Student: The starting design is an antibody Fv against a bacterial ketoacyl reductase, possibly just one domain of it. How does it sit?

The target sequence is: MSHAAKALIVITGASSGIGLATAKLLSSRGHALLLLARRVEPMNALNLPNTLCRAVDVTDIDAFSAAVKEAQQQFGPIDALVNNAA

The starting design is: VH: EVQLVQSGAEVKKPGASVKVSCKASGYTFNLYMMHWVRQAPGQGLEWIGGIFPIFGTTSYRQKFQGRVTMTADTSTSTVYMELSSLRSEDTAVYYCARFLFIQDGDTFAFAFDVWGQGTLVTVSS VL: DVQVTQSPSSLSASVGDRVTITCRSSQSVENSFGYKSLSWYLHKPGKAPQLLIYEASNRLSGVPDRFSGSGSGTDFTLTISSLQPEDFATYYCMQNEVRTATFGQGTKVEIK

Predicted structure:
Amino acid sequence: MSHAAKALIVITGASSGIGLATAKLLSSRGHALLLLARRVEPMNALNLPNTLCRAVDVTDIDAFSAAVKEAQQQFGPIDALVNNAA
Amino acid sequence: EVQLVQSGAEVKKPGASVKVSCKASGYTFNLYMMHWVRQAPGQGLEWIGGIFPIFGTTSYRQKFQGRVTMTADTSTSTVYMELSSLRSEDTAVYYCARFLFIQDGDTFAFAFDVWGQGTLVTVSS
Amino acid sequence: DVQVTQSPSSLSASVGDRVTITCRSSQSVENSFGYKSLSWYLHKPGKAPQLLIYEASNRLSGVPDRFSGSGSGTDFTLTISSLQPEDFATYYCMQNEVRTATFGQGTKVEIK
Repeated sequence: MSHAAKALIVITGASSGIGLATAKLLSSRGHALLLLARRVEPMNALNLPNTLCRAVDVTDIDAFSAAVKEAQQQFGPIDALVNNAA
Repeated sequence: EVQLVQSGAEVKKPGASVKVSCKASGYTFNLYMMHWVRQAPGQGLEWIGGIFPIFGTTSYRQKFQGRVTMTADTSTSTVYMELSSLRSEDTAVYYCARFLFIQDGDTFAFAFDVWGQGTLVTVSS
Repeated sequence: DVQVTQSPSSLSASVGDRVTITCRSSQSVENSFGYKSLSWYLHKPGKAPQLLIYEASNRLSGVPDRFSGSGSGTDFTLTISSLQPEDFATYYCMQNEVRTATFGQGTKVEIK
């Protein structure tokens, strides 16, 4: 079941309706995900495979970089970002 | 308006290096990847590689591995591509392009939506 | 690496003709979920390339209806249903996984 996940994708604003839908879509394509938003609970509730959820505001560059570094250690280099944060 | 503005044409001798810049405006630079594509005279488009500017994470086509370096300056919203050990075959127009998630209902893809104007690099003796 | 081959390399056609360009990849561009990582670009001399079609068949907003894409697996087609004078260009298919991209060799469409 766990084929090595496809390229790591970061989704910002991932706790919104659109962000949650995008997370489901990309997970269904087999991608590893880093989901970022201010609220972590809606993202965790998805219980997606190969997915890390973090409460991060992307304007906080240090927190953003730390979350991405953590995800890269688990899933490999970031290959794309979906910007869904306003 | 989203714009990518590239540095001007370069003339180089074989064995030299060239560094082409691509300055982005009209969008949040830190949230998008930038890729480079070239077209040699009489040839098609050839992907070189890409960079995620804020993290410096890169992916290069195997053919260019070891000769290409991509960097970014987030304070100026600028991406650079440096190609070393130039040969006449490297004569081409070099384009930067923004890599973007596109979604329409249940369909989606990543593609290159906005391109720079191109930079001609000529390698001649 | 995935190789992508277009056919024909060039063609000549008249205004109003139906034009068909094919693209074949060395490996399937469909994932196990049925998504197709193939796009089509238009490139005119002296201008930057333009995205036309993404995910094999979806027109980018603003692209005229005469452009359509189809296909699955390794074989894909761009069709121009009624060629217009402004459609003189070279057309490229591109396969990408998120980290890498491969363009076909291009198809030059000449208007008689």

Tutor: All structures and binding effects here are computed, with none measured, and numbering runs sequentially along each chain. VH L31, F52, I54 and F55 cover a largely hydrophobic target patch that includes V58, I61, F64, V68, I78 and L81. In CDR-H3, VH F101, Q103 and F108 meet the target helix bearing T22, L25, L26 and R29, while VH F110 rests on strand residues I9, A80 and V82. VL E97 and R99 form salt bridges with target K6 and D79, respectively.

Student: Taking that as the reference, what does VH F101P in CDR-H3 do?

Tutor: Predicted binding is about the same, so the reference stays. Phenylalanine lies against target T22, L26 and V82, whereas proline reaches only V82. The pose shifts, separating VH F55 from target I78 and VL V98 from target D79. The contacts don't explain why these losses cost so little.

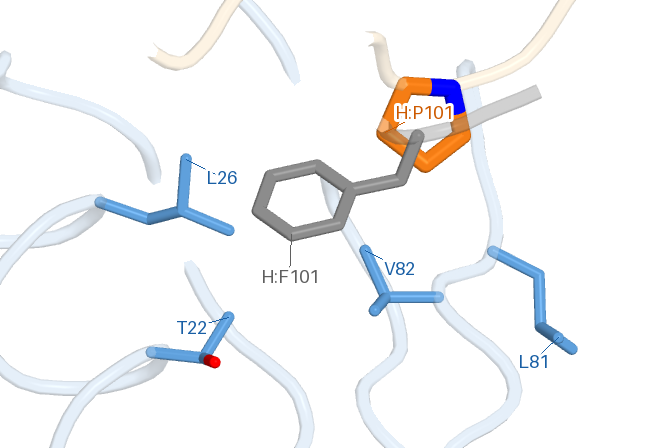
VH F101P is shown with the old side chain in gray, the new in orange, and target T22, L26, L81 and V82 in blue. The close-ups each come from a single predicted structure, whose polar contacts are dashed; a bond that most other predictions lack is treated as absent in the text.

Student: What about VH F52D, T57V, F101L and F108Y together?

Tutor: That candidate comes out behind in the prediction. It cannot be placed reliably, so its contacts are unknown. VH F52 in CDR-H2 normally meets target I78 and L81, and a charge may be costly beside those hydrophobic residues, but no single mutation can be blamed.

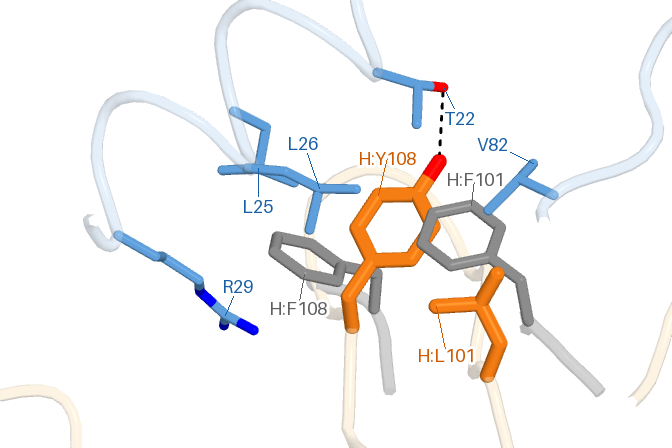
VH F108Y and F101L appear with target T22, L25, L26, R29 and V82.

Student: And VH F52L and F110L with VL N31Q and R99Q?

Tutor: This is a poorer predicted binder, with an uncertain pose. Both leucines replace larger rings that cover hydrophobic target surface, and glutamine lacks the charge that pairs VL R99 with target D79. Either could matter, while VL N31 has only marginal contact to lose.

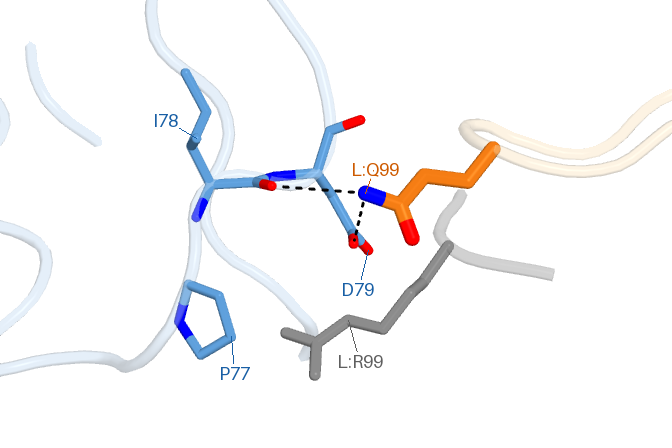
VL R99Q is drawn beside target P77, I78 and D79.

Student: How does VH F99A in CDR-H3 fare?

Tutor: It comes out level in the prediction and is not kept. The ring only grazes target D79 and A80, and alanine makes no lasting contact. Nearby, VH F101 takes over target A80 from VH F110, and VH F108 reaches target V82, so the ring seems dispensable.

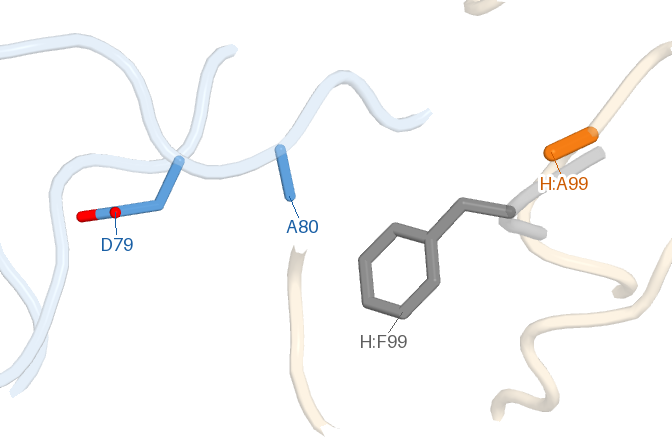
VH F99A is shown near target D79 and A80.

Student: What happens with VH L31V, M33H, F101V and Q103L?

Tutor: They are predicted to weaken binding, and no dependable pose emerges. The valines shorten side chains that meet target F64 and L81 from CDR-H1, and L26 and V82 from CDR-H3. Leucine also cannot make the side-chain hydrogen bond from VH Q103 to target T22. Any of these might contribute.

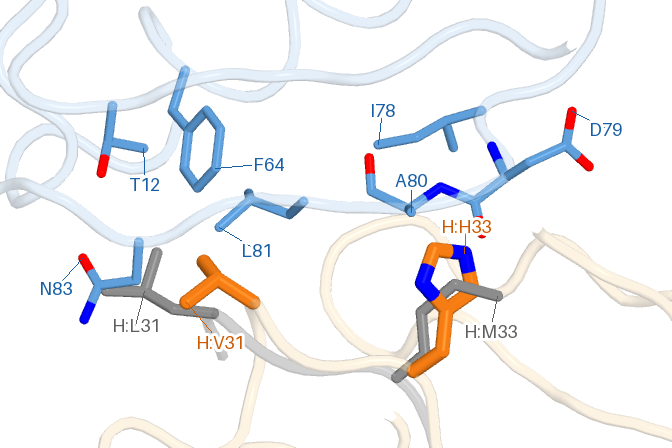
VH L31V and M33H are overlaid on the reference pose near target F64, D79, A80, L81 and N83.

Student: And VH F99Y?

Tutor: Predicted binding is essentially unchanged, and the reference holds. Tyrosine finds no stable partner where phenylalanine brushes target D79 and A80. Taken with alanine, this suggests that the position contributes little.

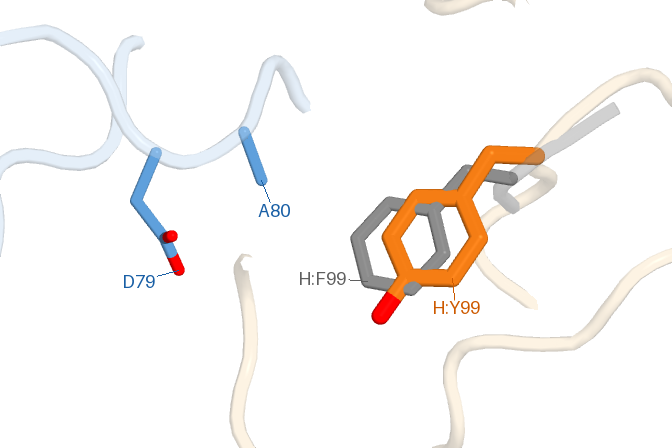
VH F99Y appears beside target D79 and A80.

Student: What about VH L31F, Y32H and M33I with VL R99T?

Tutor: The combination is a predicted loss. It rebuilds the CDR-H1 stretch facing target F64, L81 and N83, and removes the charge that pairs with target D79. Without a trustworthy pose, the contacts cannot say which change matters.

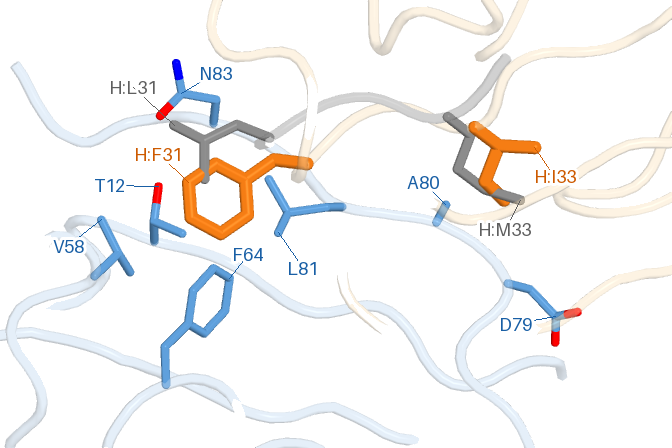
VH L31F and M33I are overlaid on the reference pose near target V58, F64, D79, A80, L81 and N83.

Student: How about VH F52P and T57Y with VL V98L and R99I?

Tutor: This candidate is expected to be a weaker binder, and its placement is unresolved. The original residues, in CDR-H2 and CDR-L3, hold the target stretch from I78 to L81. Proline removes an aromatic surface and might distort its loop, though that mutation is not isolated.

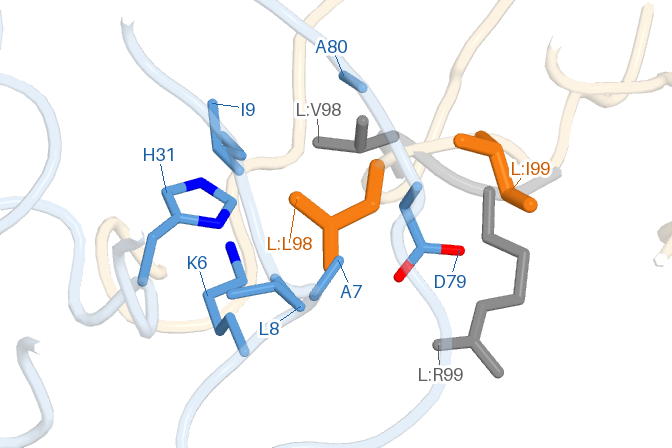
VL V98L and R99I are overlaid on the reference pose near target K6, A7, I9, D79 and A80.

Student: What does VH F101R do alone?

Tutor: It is predicted to weaken binding. No reliable pose remains to compare with the ring's contacts on target T22, L26 and V82. Since proline is tolerated, the likelier trouble is a long, charged side chain at a mostly nonpolar spot, more than loss of the ring.

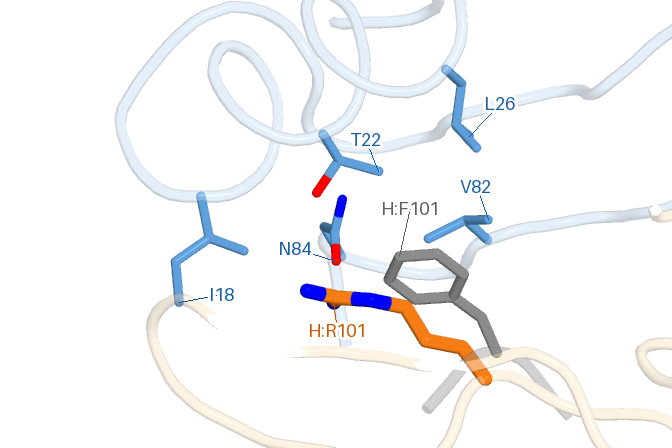
VH F101R is shown among target I18, T22, L26 and V82.

Student: And VH Y32R in CDR-H1?

Tutor: It comes out behind in the prediction. Tyrosine lies against target N83, on a strand, and the arginine candidate has no clear placement. A neutral, flat ring may suit that spot better than a flexible cation.

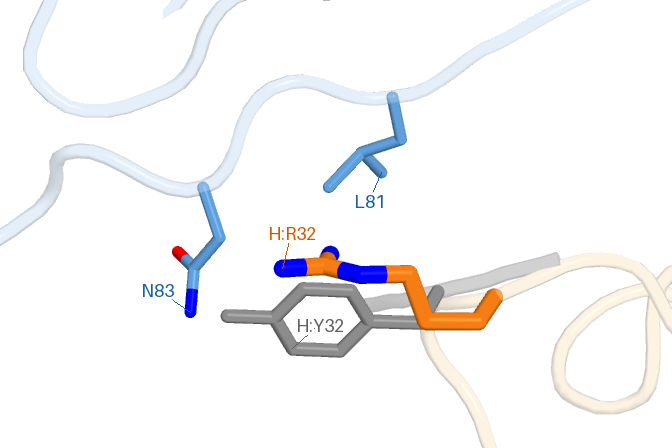
VH Y32R is drawn with target L81 and N83.

Student: What about VL F33Y in CDR-L1?

Tutor: That is a poorer predicted binder. Phenylalanine rests on target S28, R29 and G30, at the end of a helix. Tyrosine adds only a hydroxyl, yet the pose becomes uncertain, and the contacts don't show why.

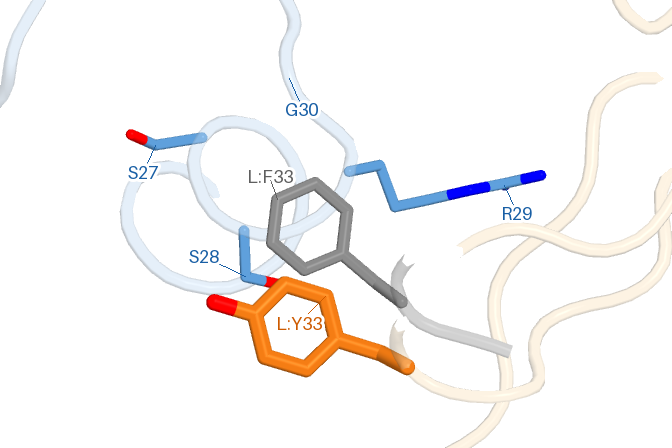
VL F33Y is overlaid on the reference pose beside target S27, S28, R29 and G30.

Student: How does VH F108Y fare alone?

Tutor: It is predicted to strengthen binding and becomes the reference. The ring stays against target L25, L26 and R29 and adds a hydrogen bond to target H31, so it plausibly gains a polar partner while keeping its packing. VH Q103 also reaches target L25, and VH D106 makes a backbone hydrogen bond with target R29, although VL Y35 loses that residue. The earlier predicted loss involving F108Y therefore probably comes from its companions.

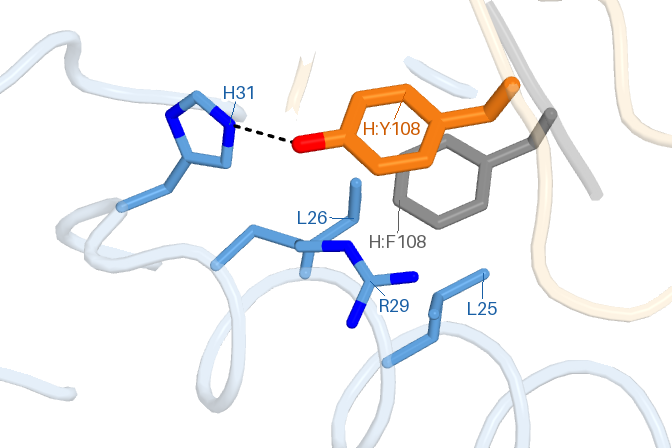
VH F108Y appears with target L25, L26, R29 and H31.

Student: From there, what about VH F55V and Q103R with VL N31D and R99T?

Tutor: The candidate comes out ahead in the prediction, and all four mutations carry forward. VH V55 gives up target F64 and I78, keeps S65 and V68, and adds K69. VH R103 preserves the hydrogen bond to target T22 and the contact with L25.

VL D31 trades a hydrogen bond to the target R29 backbone for a salt bridge with K6. VL T99 still touches target D79 but loses that salt bridge and the P77 contact. Meanwhile, VH Y32 picks up target N83, and VH M33 settles against D79 and A80. The new charge pair may help, but the credit belongs to the set.

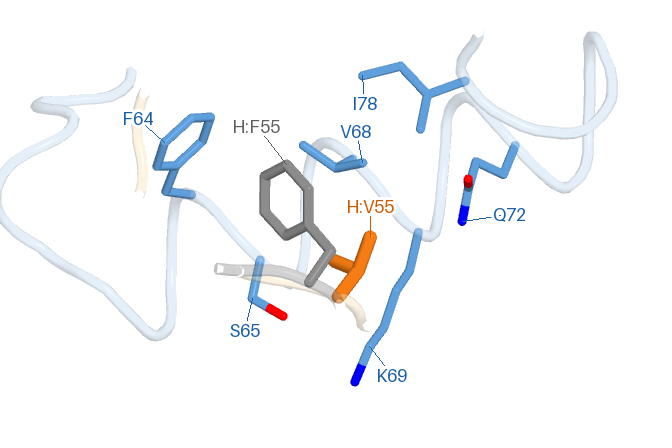
VH F55V is shown with target F64, S65, V68, K69, Q72 and I78.

Student: What does VH I54M in CDR-H2 do?

Tutor: It leaves predicted binding about level and is not kept. Methionine retains target F64 and S65 but loses I61, and VH L31 slips off target V58. Either hydrophobic side chain seems adequate against this helix.

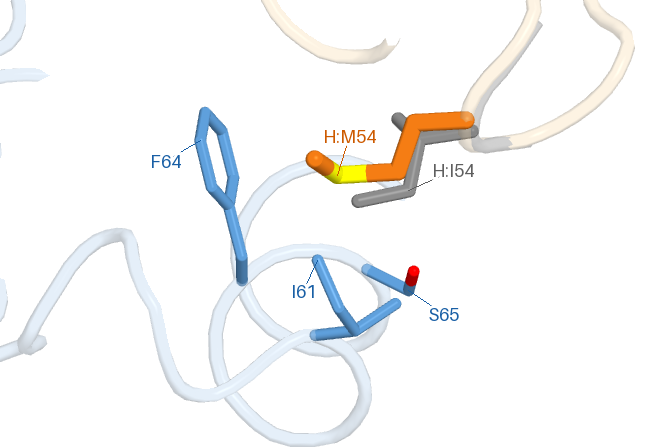
VH I54M is drawn beside target I61, F64 and S65.

Student: And VH T57V and D106L with VL F33W and V98Y?

Tutor: That is a large predicted loss. Lacking threonine's hydroxyl, VH V57 touches target Q72 without a hydrogen bond, and it also loses P77 and I78. VL Y98 makes no sustained contact where valine fits against target A7 and D79, perhaps because it is too bulky. VL W33 keeps target S28 and R29 and adds a hydrogen bond to the S28 backbone, while VH position 106 stays peripheral. VH Y32 and V55 lose target N83 and K69, respectively. VH T57V and VL V98Y are plausible causes, though neither is isolated.

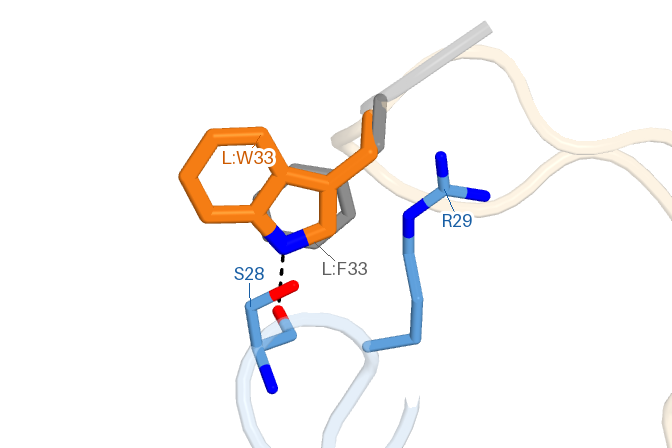
VL F33W appears beside target S28 and R29.

Student: How about VH Y32D?

Tutor: It is expected to be a weaker binder. Tyrosine lies against target N83, whereas the short aspartate only skims L81 and N83. VH M33 loses target D79 and A80, and VH F52 exchanges target V68 for A80. Both charges fare poorly here, suggesting that the ring helps seat CDR-H1.

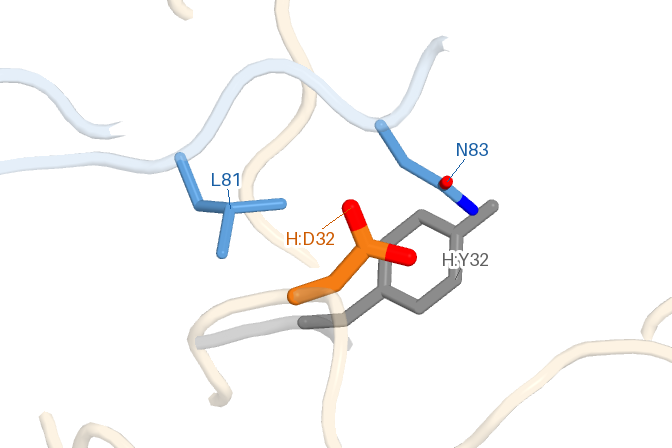
VH Y32D is shown near target L81 and N83.

Student: And VL F33K?

Tutor: It is a better predicted binder and becomes the reference. Lysine keeps target R29 but drops S28, and VL Y35 regains R29. A flexible side chain may give that neighbor room, though the contacts don't fully explain a gain from placing lysine beside arginine.

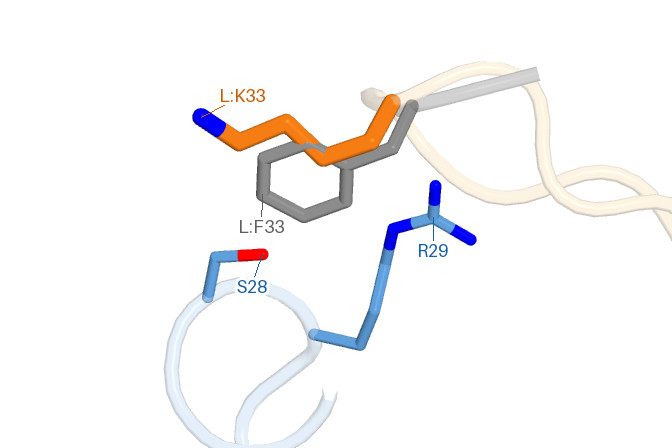
VL F33K is drawn with target S28 and R29.

Student: Which candidate is best overall?

Tutor: The one carrying VH F55V, Q103R and F108Y with VL N31D, F33K and R99T. It is expected to be a far stronger binder than the start, and its sequence is: VH: EVQLVQSGAEVKKPGASVKVSCKASGYTFNLYMMHWVRQAPGQGLEWIGGIFPIVGTTSYRQKFQGRVTMTADTSTSTVYMELSSLRSEDTAVYYCARFLFIRDGDTYAFAFDVWGQGTLVTVSS VL: DVQVTQSPSSLSASVGDRVTITCRSSQSVEDSKGYKSLSWYLHKPGKAPQLLIYEASNRLSGVPDRFSGSGSGTDFTLTISSLQPEDFATYYCMQNEVTTATFGQGTKVEIK

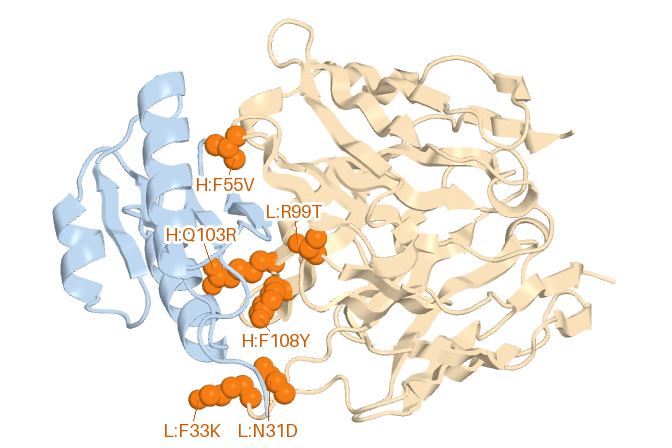
The whole complex shows the target in pale blue and the binder in pale orange, with side chains that differ from the start as orange spheres.

Student: So what does this target want from a binder?

Tutor: The predictions favor a hydrophobic center, with VH L31, F52, I54 and V55 covering the patch around target F64, V68 and I78, and VH F101 and F110 around V82. They prefer tyrosine to phenylalanine at VH 108, against target L25, L26 and R29, although its hydrogen bond to H31 is absent from the final complex.

Around that center, the favored design has hydrogen bonds from VH T57 to target Q72, VH R103 to target T22, and VL T99 to target D79. It keeps acidic VL E97 by target K6 and compact VL V98 by target A7, and uses lysine at VL 33.

The predictions argue against arginine at VH 101, either charge in place of VH Y32, and tyrosine at VL 33. Replacing VH F52, VH T57 or VL V98 also looks risky, though that evidence comes only from combined mutations.